Reading a minibinder interface, one variant at a time

The target is a Por secretion system C-terminal sorting domain-containing protein from Chitinophagaceae, or possibly one domain of it: MHPGNIQLTLLNDGLDLLEVAVSKPGDLILKVLDVQGRIAKTIIEKVELGAQQLYLNMTDLNTGNYVLNAFIGGTFIQAIRFIKP

The starting design is a 71-residue minibinder: SELEEIEEELRERIKEIFRILLRLEDRLIRIFRRLGVPPKRQKEIIDRLEQIFGRAFAELIEEIEEIEAAQ

Co-folded model of the target and the binder:
Amino acid sequence: MHPGNIQLTLLNDGLDLLEVAVSKPGDLILKVLDVQGRIAKTIIEKVELGAQQLYLNMTDLNTGNYVLNAFIGGTFIQAIRFIKP
Amino acid sequence: SELEEIEEELRERIKEIFRILLRLEDRLIRIFRRLGVPPKRQKEIIDRLEQIFGRAFAELIEEIEEIEAAQ
Repeated sequence: MHPGNIQLTLLNDGLDLLEVAVSKPGDLILKVLDVQGRIAKTIIEKVELGAQQLYLNMTDLNTGNYVLNAFIGGTFIQAIRFIKP
Repeated sequence: SELEEIEEELRERIKEIFRILLRLEDRLIRIFRRLGVPPKRQKEIIDRLEQIFGRAFAELIEEIEEIEAAQ
């Protein structure tokens, strides 16, 4: 059984949409890696069972490539590479 | 300090793995274009690649955070 999945959509208005579906409630931890190997941002959100939408503030990130790494209850679930415009 | 040196080594590993991921995705995009791979299939392949690399990143993140908590 998969503990959860995510989908990231970059928006034009400064916030970014993260769609999350989890099989049980817990803490969603997002670690955003940059190309220099740094953890450029950590975002922590409480999530409930099922599907929900979260708006992420990543406006402090410079233009470039990043990998968003997602964890539920301390367990890695998914990673997404994205380009911050 | 010794912990700072280990942390730097872990960061360098993340940097190198990230570079490989970017190069692989670039090459895959070129292959997808040449072969006419449908967008849904492209996404499936890329998602699977990023999942594999993400597991490696997750392990390195945990090691870095253990070092930072110890300081």

The site is a set of target strands and adjoining loop residues, met by two binder helices. On helix 1, binder Phe18 lies against target Asp34, Val35, Asn65, Tyr66 and Val67, and binder Glu25 forms a salt bridge with target Arg81. Helix 2 covers target Leu33, Phe71 and Phe76 and hydrogen-bonds to the target's backbone.

All structures and binding effects here, however plausible, are computed rather than measured. Each variant is made from and compared with the baseline, the best design so far.

Q: Is L21A/E62N a gain or a loss for binding, in your view?

A: A large predicted loss, so the starting design stays. Binder Leu21 grazes target Val67, whereas alanine makes no lasting contact. Binder Asn62 still brushes target Phe71 but no longer Gly74. Elsewhere, binder Glu50 and Gln51 lose their hydrogen bonds to the target backbone, suggesting that peripheral substitutions can shift how the helices sit.

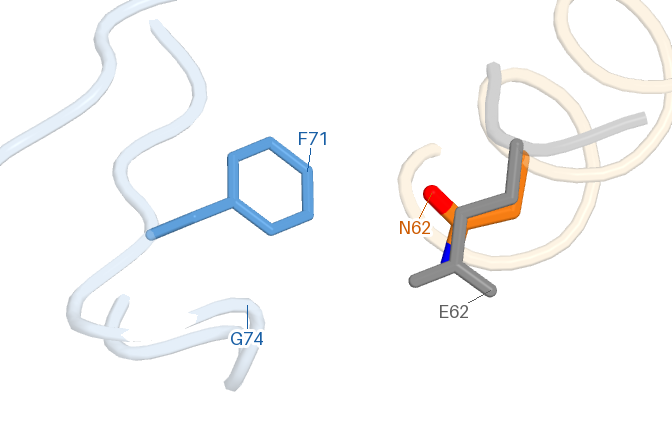
Binder E62N is shown with the old side chain in gray, the new one in orange, and target Phe71 and Gly74 in blue. In every panel, a dashed line is a polar contact in that particular model; the text follows the consensus of the predictions, so the two can differ.

Q: Can R11V out-bind the baseline?

A: No, it is predicted to fall far short. Binder Arg11, on helix 1, only skims the target loop at Gln36, Gly37 and Arg38, yet with valine the binder cannot be placed reliably. Such light contacts do not explain the result, though valine's poor fit to helices may contribute.

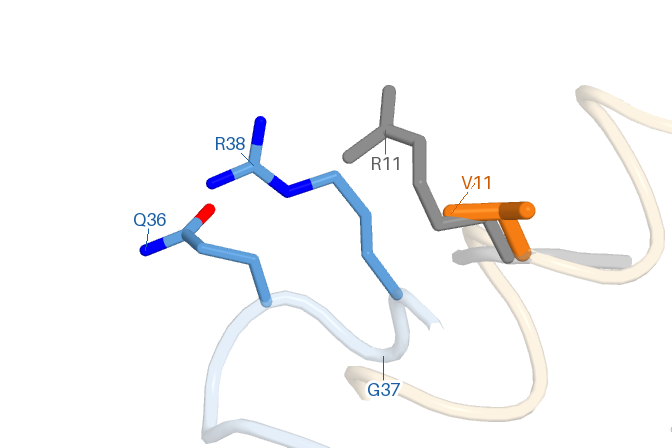
Binder R11V is shown beside target Gln36, Gly37 and Arg38.

Q: What is the effect of K15A/Q51N on binding?

A: Positive, by prediction, and this variant becomes the baseline. Binder Ala15 gives up lysine's hydrogen bond to target Gln36 but still rests against it. On helix 2, binder Gln51 bonds to the backbone of target Ile77, while the shorter Asn51 bonds to that of target Ala79 and lies against Gln78. The shorter amide may suit this strand better, but neither substitution is tested alone.

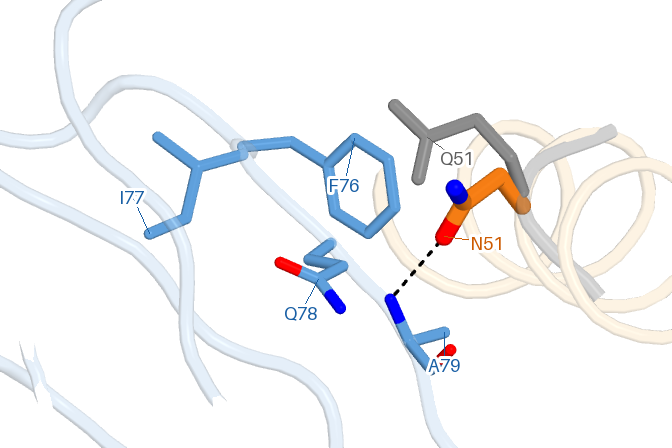
Binder Q51N is shown with target Phe76, Ile77, Gln78 and Ala79.

Q: Would you call G54Y/R55Y a gain or a loss?

A: A heavy loss, as modelled. In the baseline, binder Gly54 lightly meets target Asn69, Phe76 and Ala79, and binder Arg55 leans on target Phe76. The variant has no dependable placement. A tyrosine ring probably lacks room where glycine sits, although replacing the arginine could also matter.

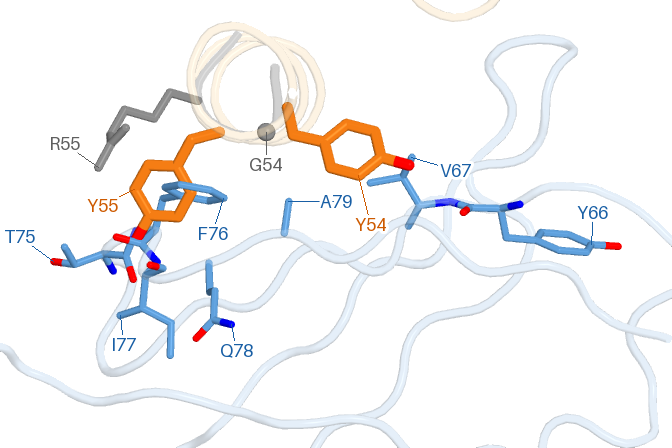
Binder G54Y/R55Y is laid onto the baseline's pose, near target Val67, Phe76 and Ala79.

Q: Can F18H/L22V bind better than the baseline?

A: No, its computed binding is much worse. Binder His18 keeps most of phenylalanine's neighbours and adds a hydrogen bond to the backbone of target Asp34, but loses target Asn65. Binder Val22 retains target Asn65 but, unlike leucine, misses Arg81. New polar links also form, from binder Arg19 to the target Val35 backbone and from binder Asp26 to target Arg81. Apparently these cannot replace the fit of the larger hydrophobic pair.

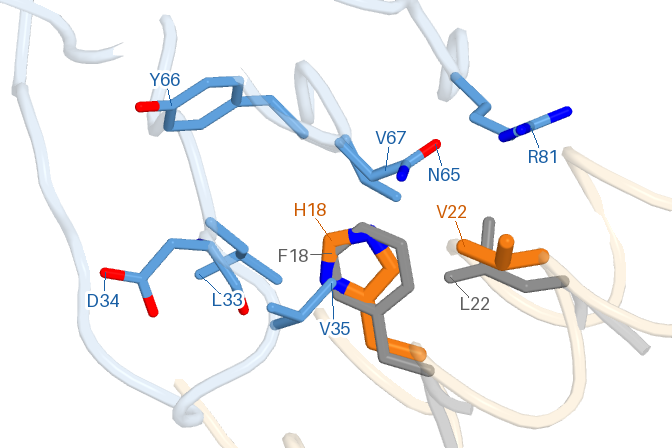
Binder F18H/L22V is shown with target residues including Asp34, Val35, Asn65 and Arg81.

Q: What does E8Q/E25K do to binding, in brief?

A: The predicted effect is strongly negative. Binder position 8 has no persistent target contact with either side chain. At binder position 25, lysine replaces the salt bridge to target Arg81 with a nearby positive charge. That reversal is the likelier cause, though it is not isolated.

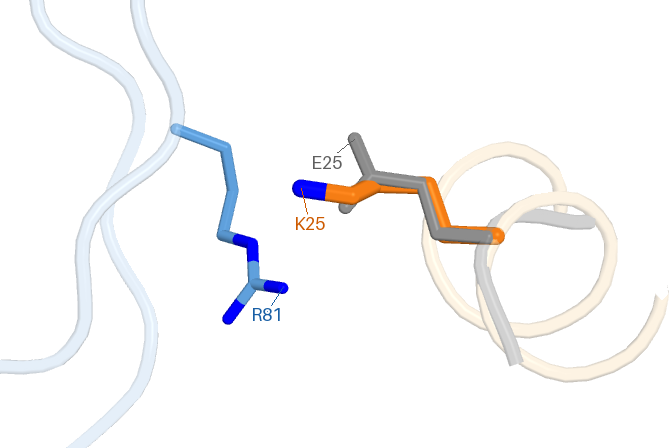
Binder E25K is shown next to target Arg81.

Q: Is L22M/E25K a gain or a loss, would you say?

A: A large computed loss, with no trustworthy bound arrangement. In the baseline, binder Leu22 touches target Asn65 and Arg81, and binder Glu25 pairs with that same arginine. Flexible methionine does not rescue the charge reversal, and its own effect is unknown.

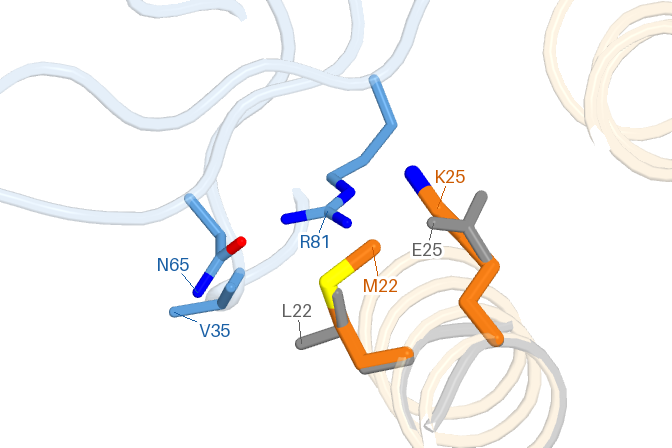
Binder L22M/E25K is laid onto the baseline's pose, with target Val35, Asn65 and Arg81.

Q: Can E50Q outdo the baseline?

A: Yes, it is predicted to bind better, and it joins K15A/Q51N in the baseline. Like glutamate, binder Gln50 lies against target Arg81 and hydrogen-bonds to its backbone. It also recovers a contact with target Ile80 seen in the starting design, and binder Phe18 now reaches target Arg81. A backbone hydrogen bond needs no charge, so a neutral amide may serve while being easier to bury.

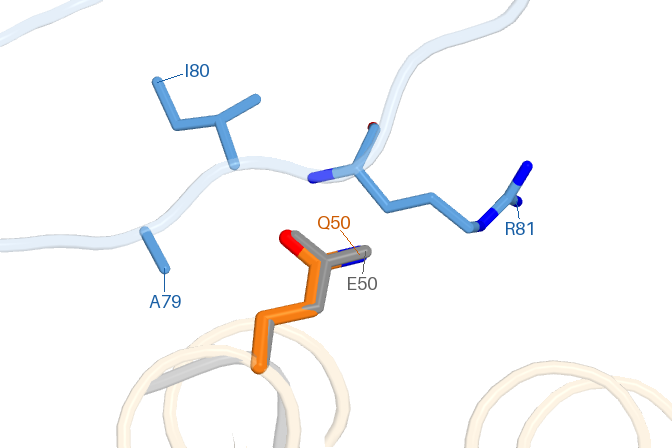
Binder E50Q is shown with target Ala79, Ile80 and Arg81.

Q: How would you sum up the effect of E25K/F57Y?

A: Sharply negative in the prediction, which finds no reliable way to seat the binder. The variant removes the acidic partner of target Arg81 and adds a hydroxyl to binder Phe57, which faces hydrophobic target Leu33 and Val67. Burying that hydroxyl could be costly, but other E25K variants fare badly without it.

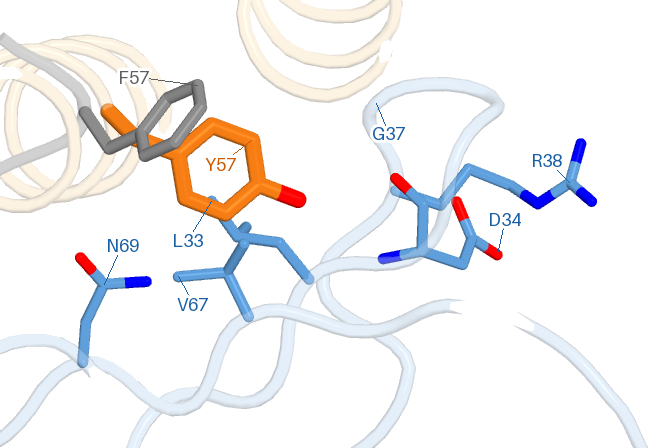
Binder F57Y is laid onto the baseline's pose, near target Leu33, Val67 and Asn69.

Q: Do you expect a gain or a loss from L21I?

A: The prediction is a large loss. Binder Leu21 has only a glancing contact with target Val67, and isoleucine holds none consistently. That hardly accounts for the size of the effect. Since the earlier alanine variant also loses this contact, leucine's particular shape may help seat helix 1.

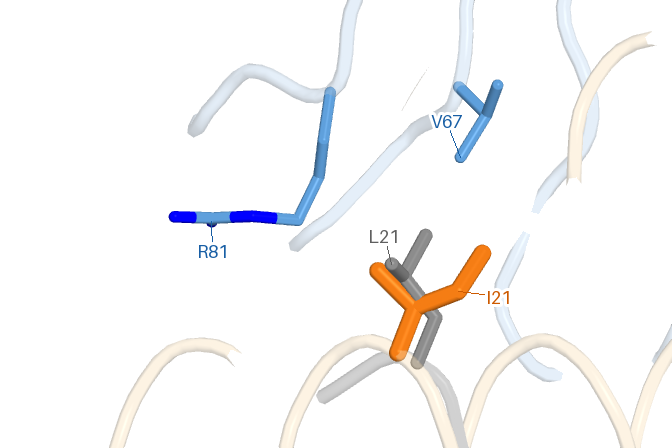
Binder L21I is shown with target Val67 and Arg81.

Q: Can R11D/L22V out-bind the baseline?

A: No, it falls far behind in predicted binding, and its position on the target is uncertain. Aspartate reverses the charge of binder Arg11 beside the target loop from Gln36 to Ile39, while valine shortens binder Leu22 opposite target Asn65 and Arg81. Both positions figure in earlier losses, so either could be responsible.

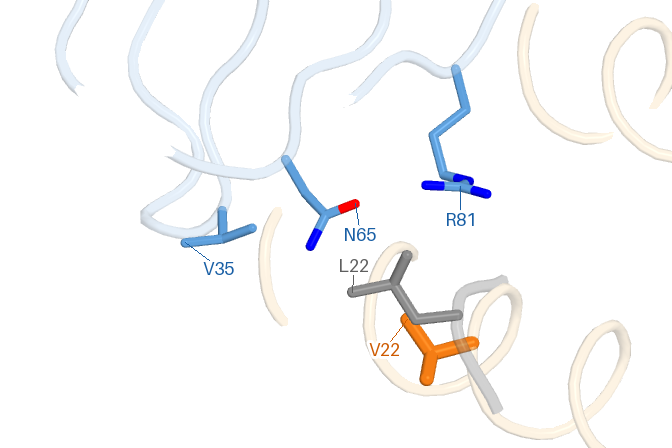
Binder L22V is laid onto the baseline's pose, with target Val35, Asn65 and Arg81.

Q: What is the effect of A15W/Q50Y?

A: Negative, and greatly so as computed, with no convincing complex. Binder Ala15 sits against target Gln36, and binder Gln50 fits along target Ile80 and Arg81. Large rings may crowd either spot, and tyrosine also removes the amide that bonds to the target backbone.

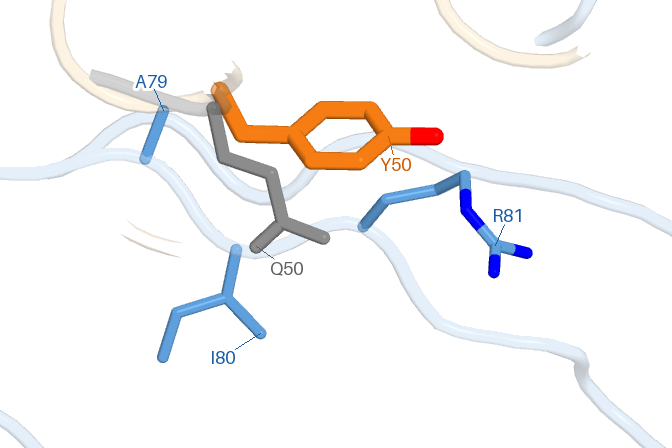
Binder Q50Y is laid onto the baseline's pose, with target Ala79, Ile80 and Arg81.

Q: Would you judge I29R a gain or a loss?

A: Seemingly neither. Predicted binding is about the same, and the baseline stays. Binder Ile29, on helix 1, has no regular target contact, while arginine puts a positive charge near target Arg81. Unlike lysine at binder position 25, it displaces no salt bridge, which may be why it is tolerated.

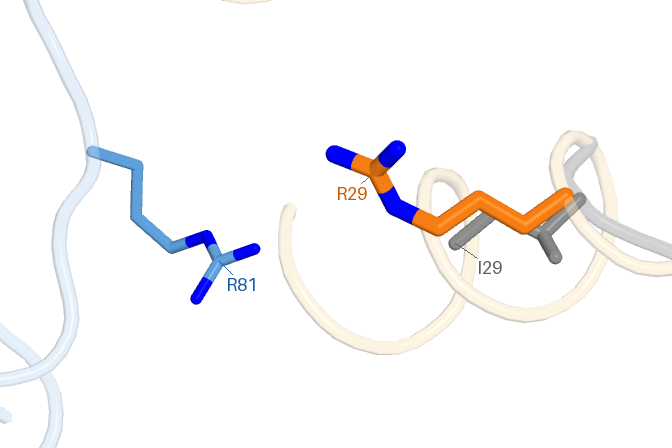
Binder I29R is shown near target Arg81.

Q: Can R11L/N51H beat the baseline?

A: No, it is expected to bind far worse, and no clear binding mode emerges. Binder Asn51 touches target Gln78 and bonds to the Ala79 backbone, a geometry that histidine may be unable to copy. However, binder Arg11 also disappears from beside the target loop, and replacing it with valine is enough for a large predicted loss.

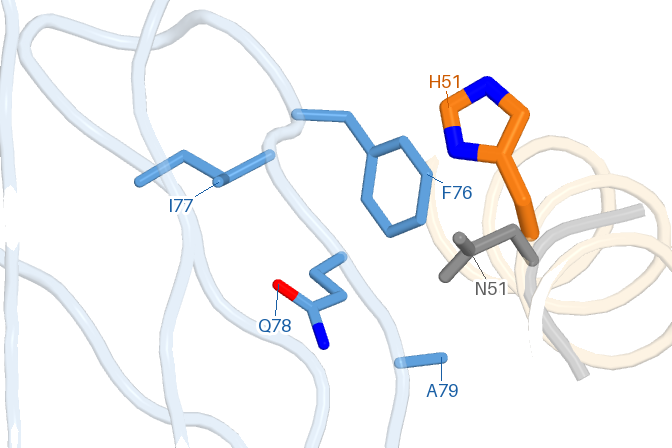
Binder N51H is shown with target Phe76, Ile77, Gln78 and Ala79.

Q: Briefly, what is the effect of F18L/A58V?

A: Very negative, as modelled. Binder Phe18 spans target Asp34, Val35, Asn65, Tyr66, Val67 and Arg81, but leucine keeps only Val35. Binder Val58 meets target Phe71 and Phe76 just as alanine does. The contacts point to the missing aromatic ring, although extra bulk at position 58 cannot be ruled out.

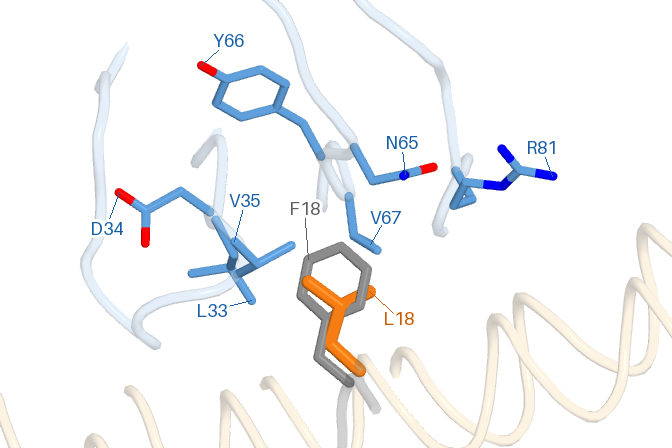
Binder F18L is shown with target residues including Asp34, Val35, Tyr66 and Val67.

Q: Is F57M a gain or a loss, in your view?

A: A wash, by prediction, so the baseline keeps phenylalanine. Binder Met57 covers target Leu33 and Val67 as the ring does, though binder Ile61 loses touch with target Asn69. This patch seems to need hydrophobic cover more than an aromatic ring as such.

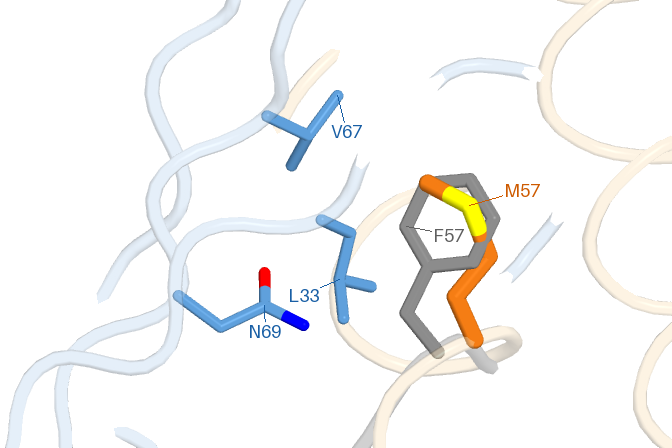
Binder F57M is shown with target Leu33, Val67 and Asn69.

The best design overall carries K15A/E50Q/Q51N. It has a confidently modelled interface and is predicted to bind far better than the start: SELEEIEEELRERIAEIFRILLRLEDRLIRIFRRLGVPPKRQKEIIDRLQNIFGRAFAELIEEIEEIEAAQ

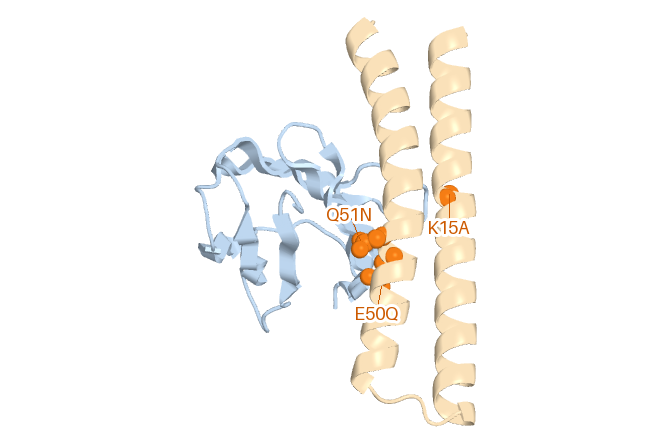
The whole final complex is shown with the target in pale blue, the binder in pale orange, and the K15A/E50Q/Q51N side chains as orange spheres.

What does this target want from a binder? On helix 1, the predictions favor a broad aromatic side chain at position 18, leucine at 22, and an acid at 25 to pair with target Arg81, though the evidence for each comes from paired substitutions. Small Ala15 suffices against target Gln36. Binder Arg11 and Leu21 are worth keeping despite their faint contacts, since a single substitution at either brings a large predicted loss.

On helix 2, the predictions favor neutral amides, Gln50 and Asn51, that hydrogen-bond to the backbone of target Arg81 and Ala79, with only the benefit of Gln50 shown on its own. Binder position 57 takes phenylalanine or methionine over target Leu33 and Val67. The best design also keeps small Gly54 and Ala58 near target Phe76, along with binder Ile61 against target Leu33 and a salt bridge from binder Glu65 to target Lys31, the last two never varied. The predictions argue against variants that add bulky rings at binder positions 15, 50, 54 or 55, shrink the side chains at 18 and 22, or put lysine at 25.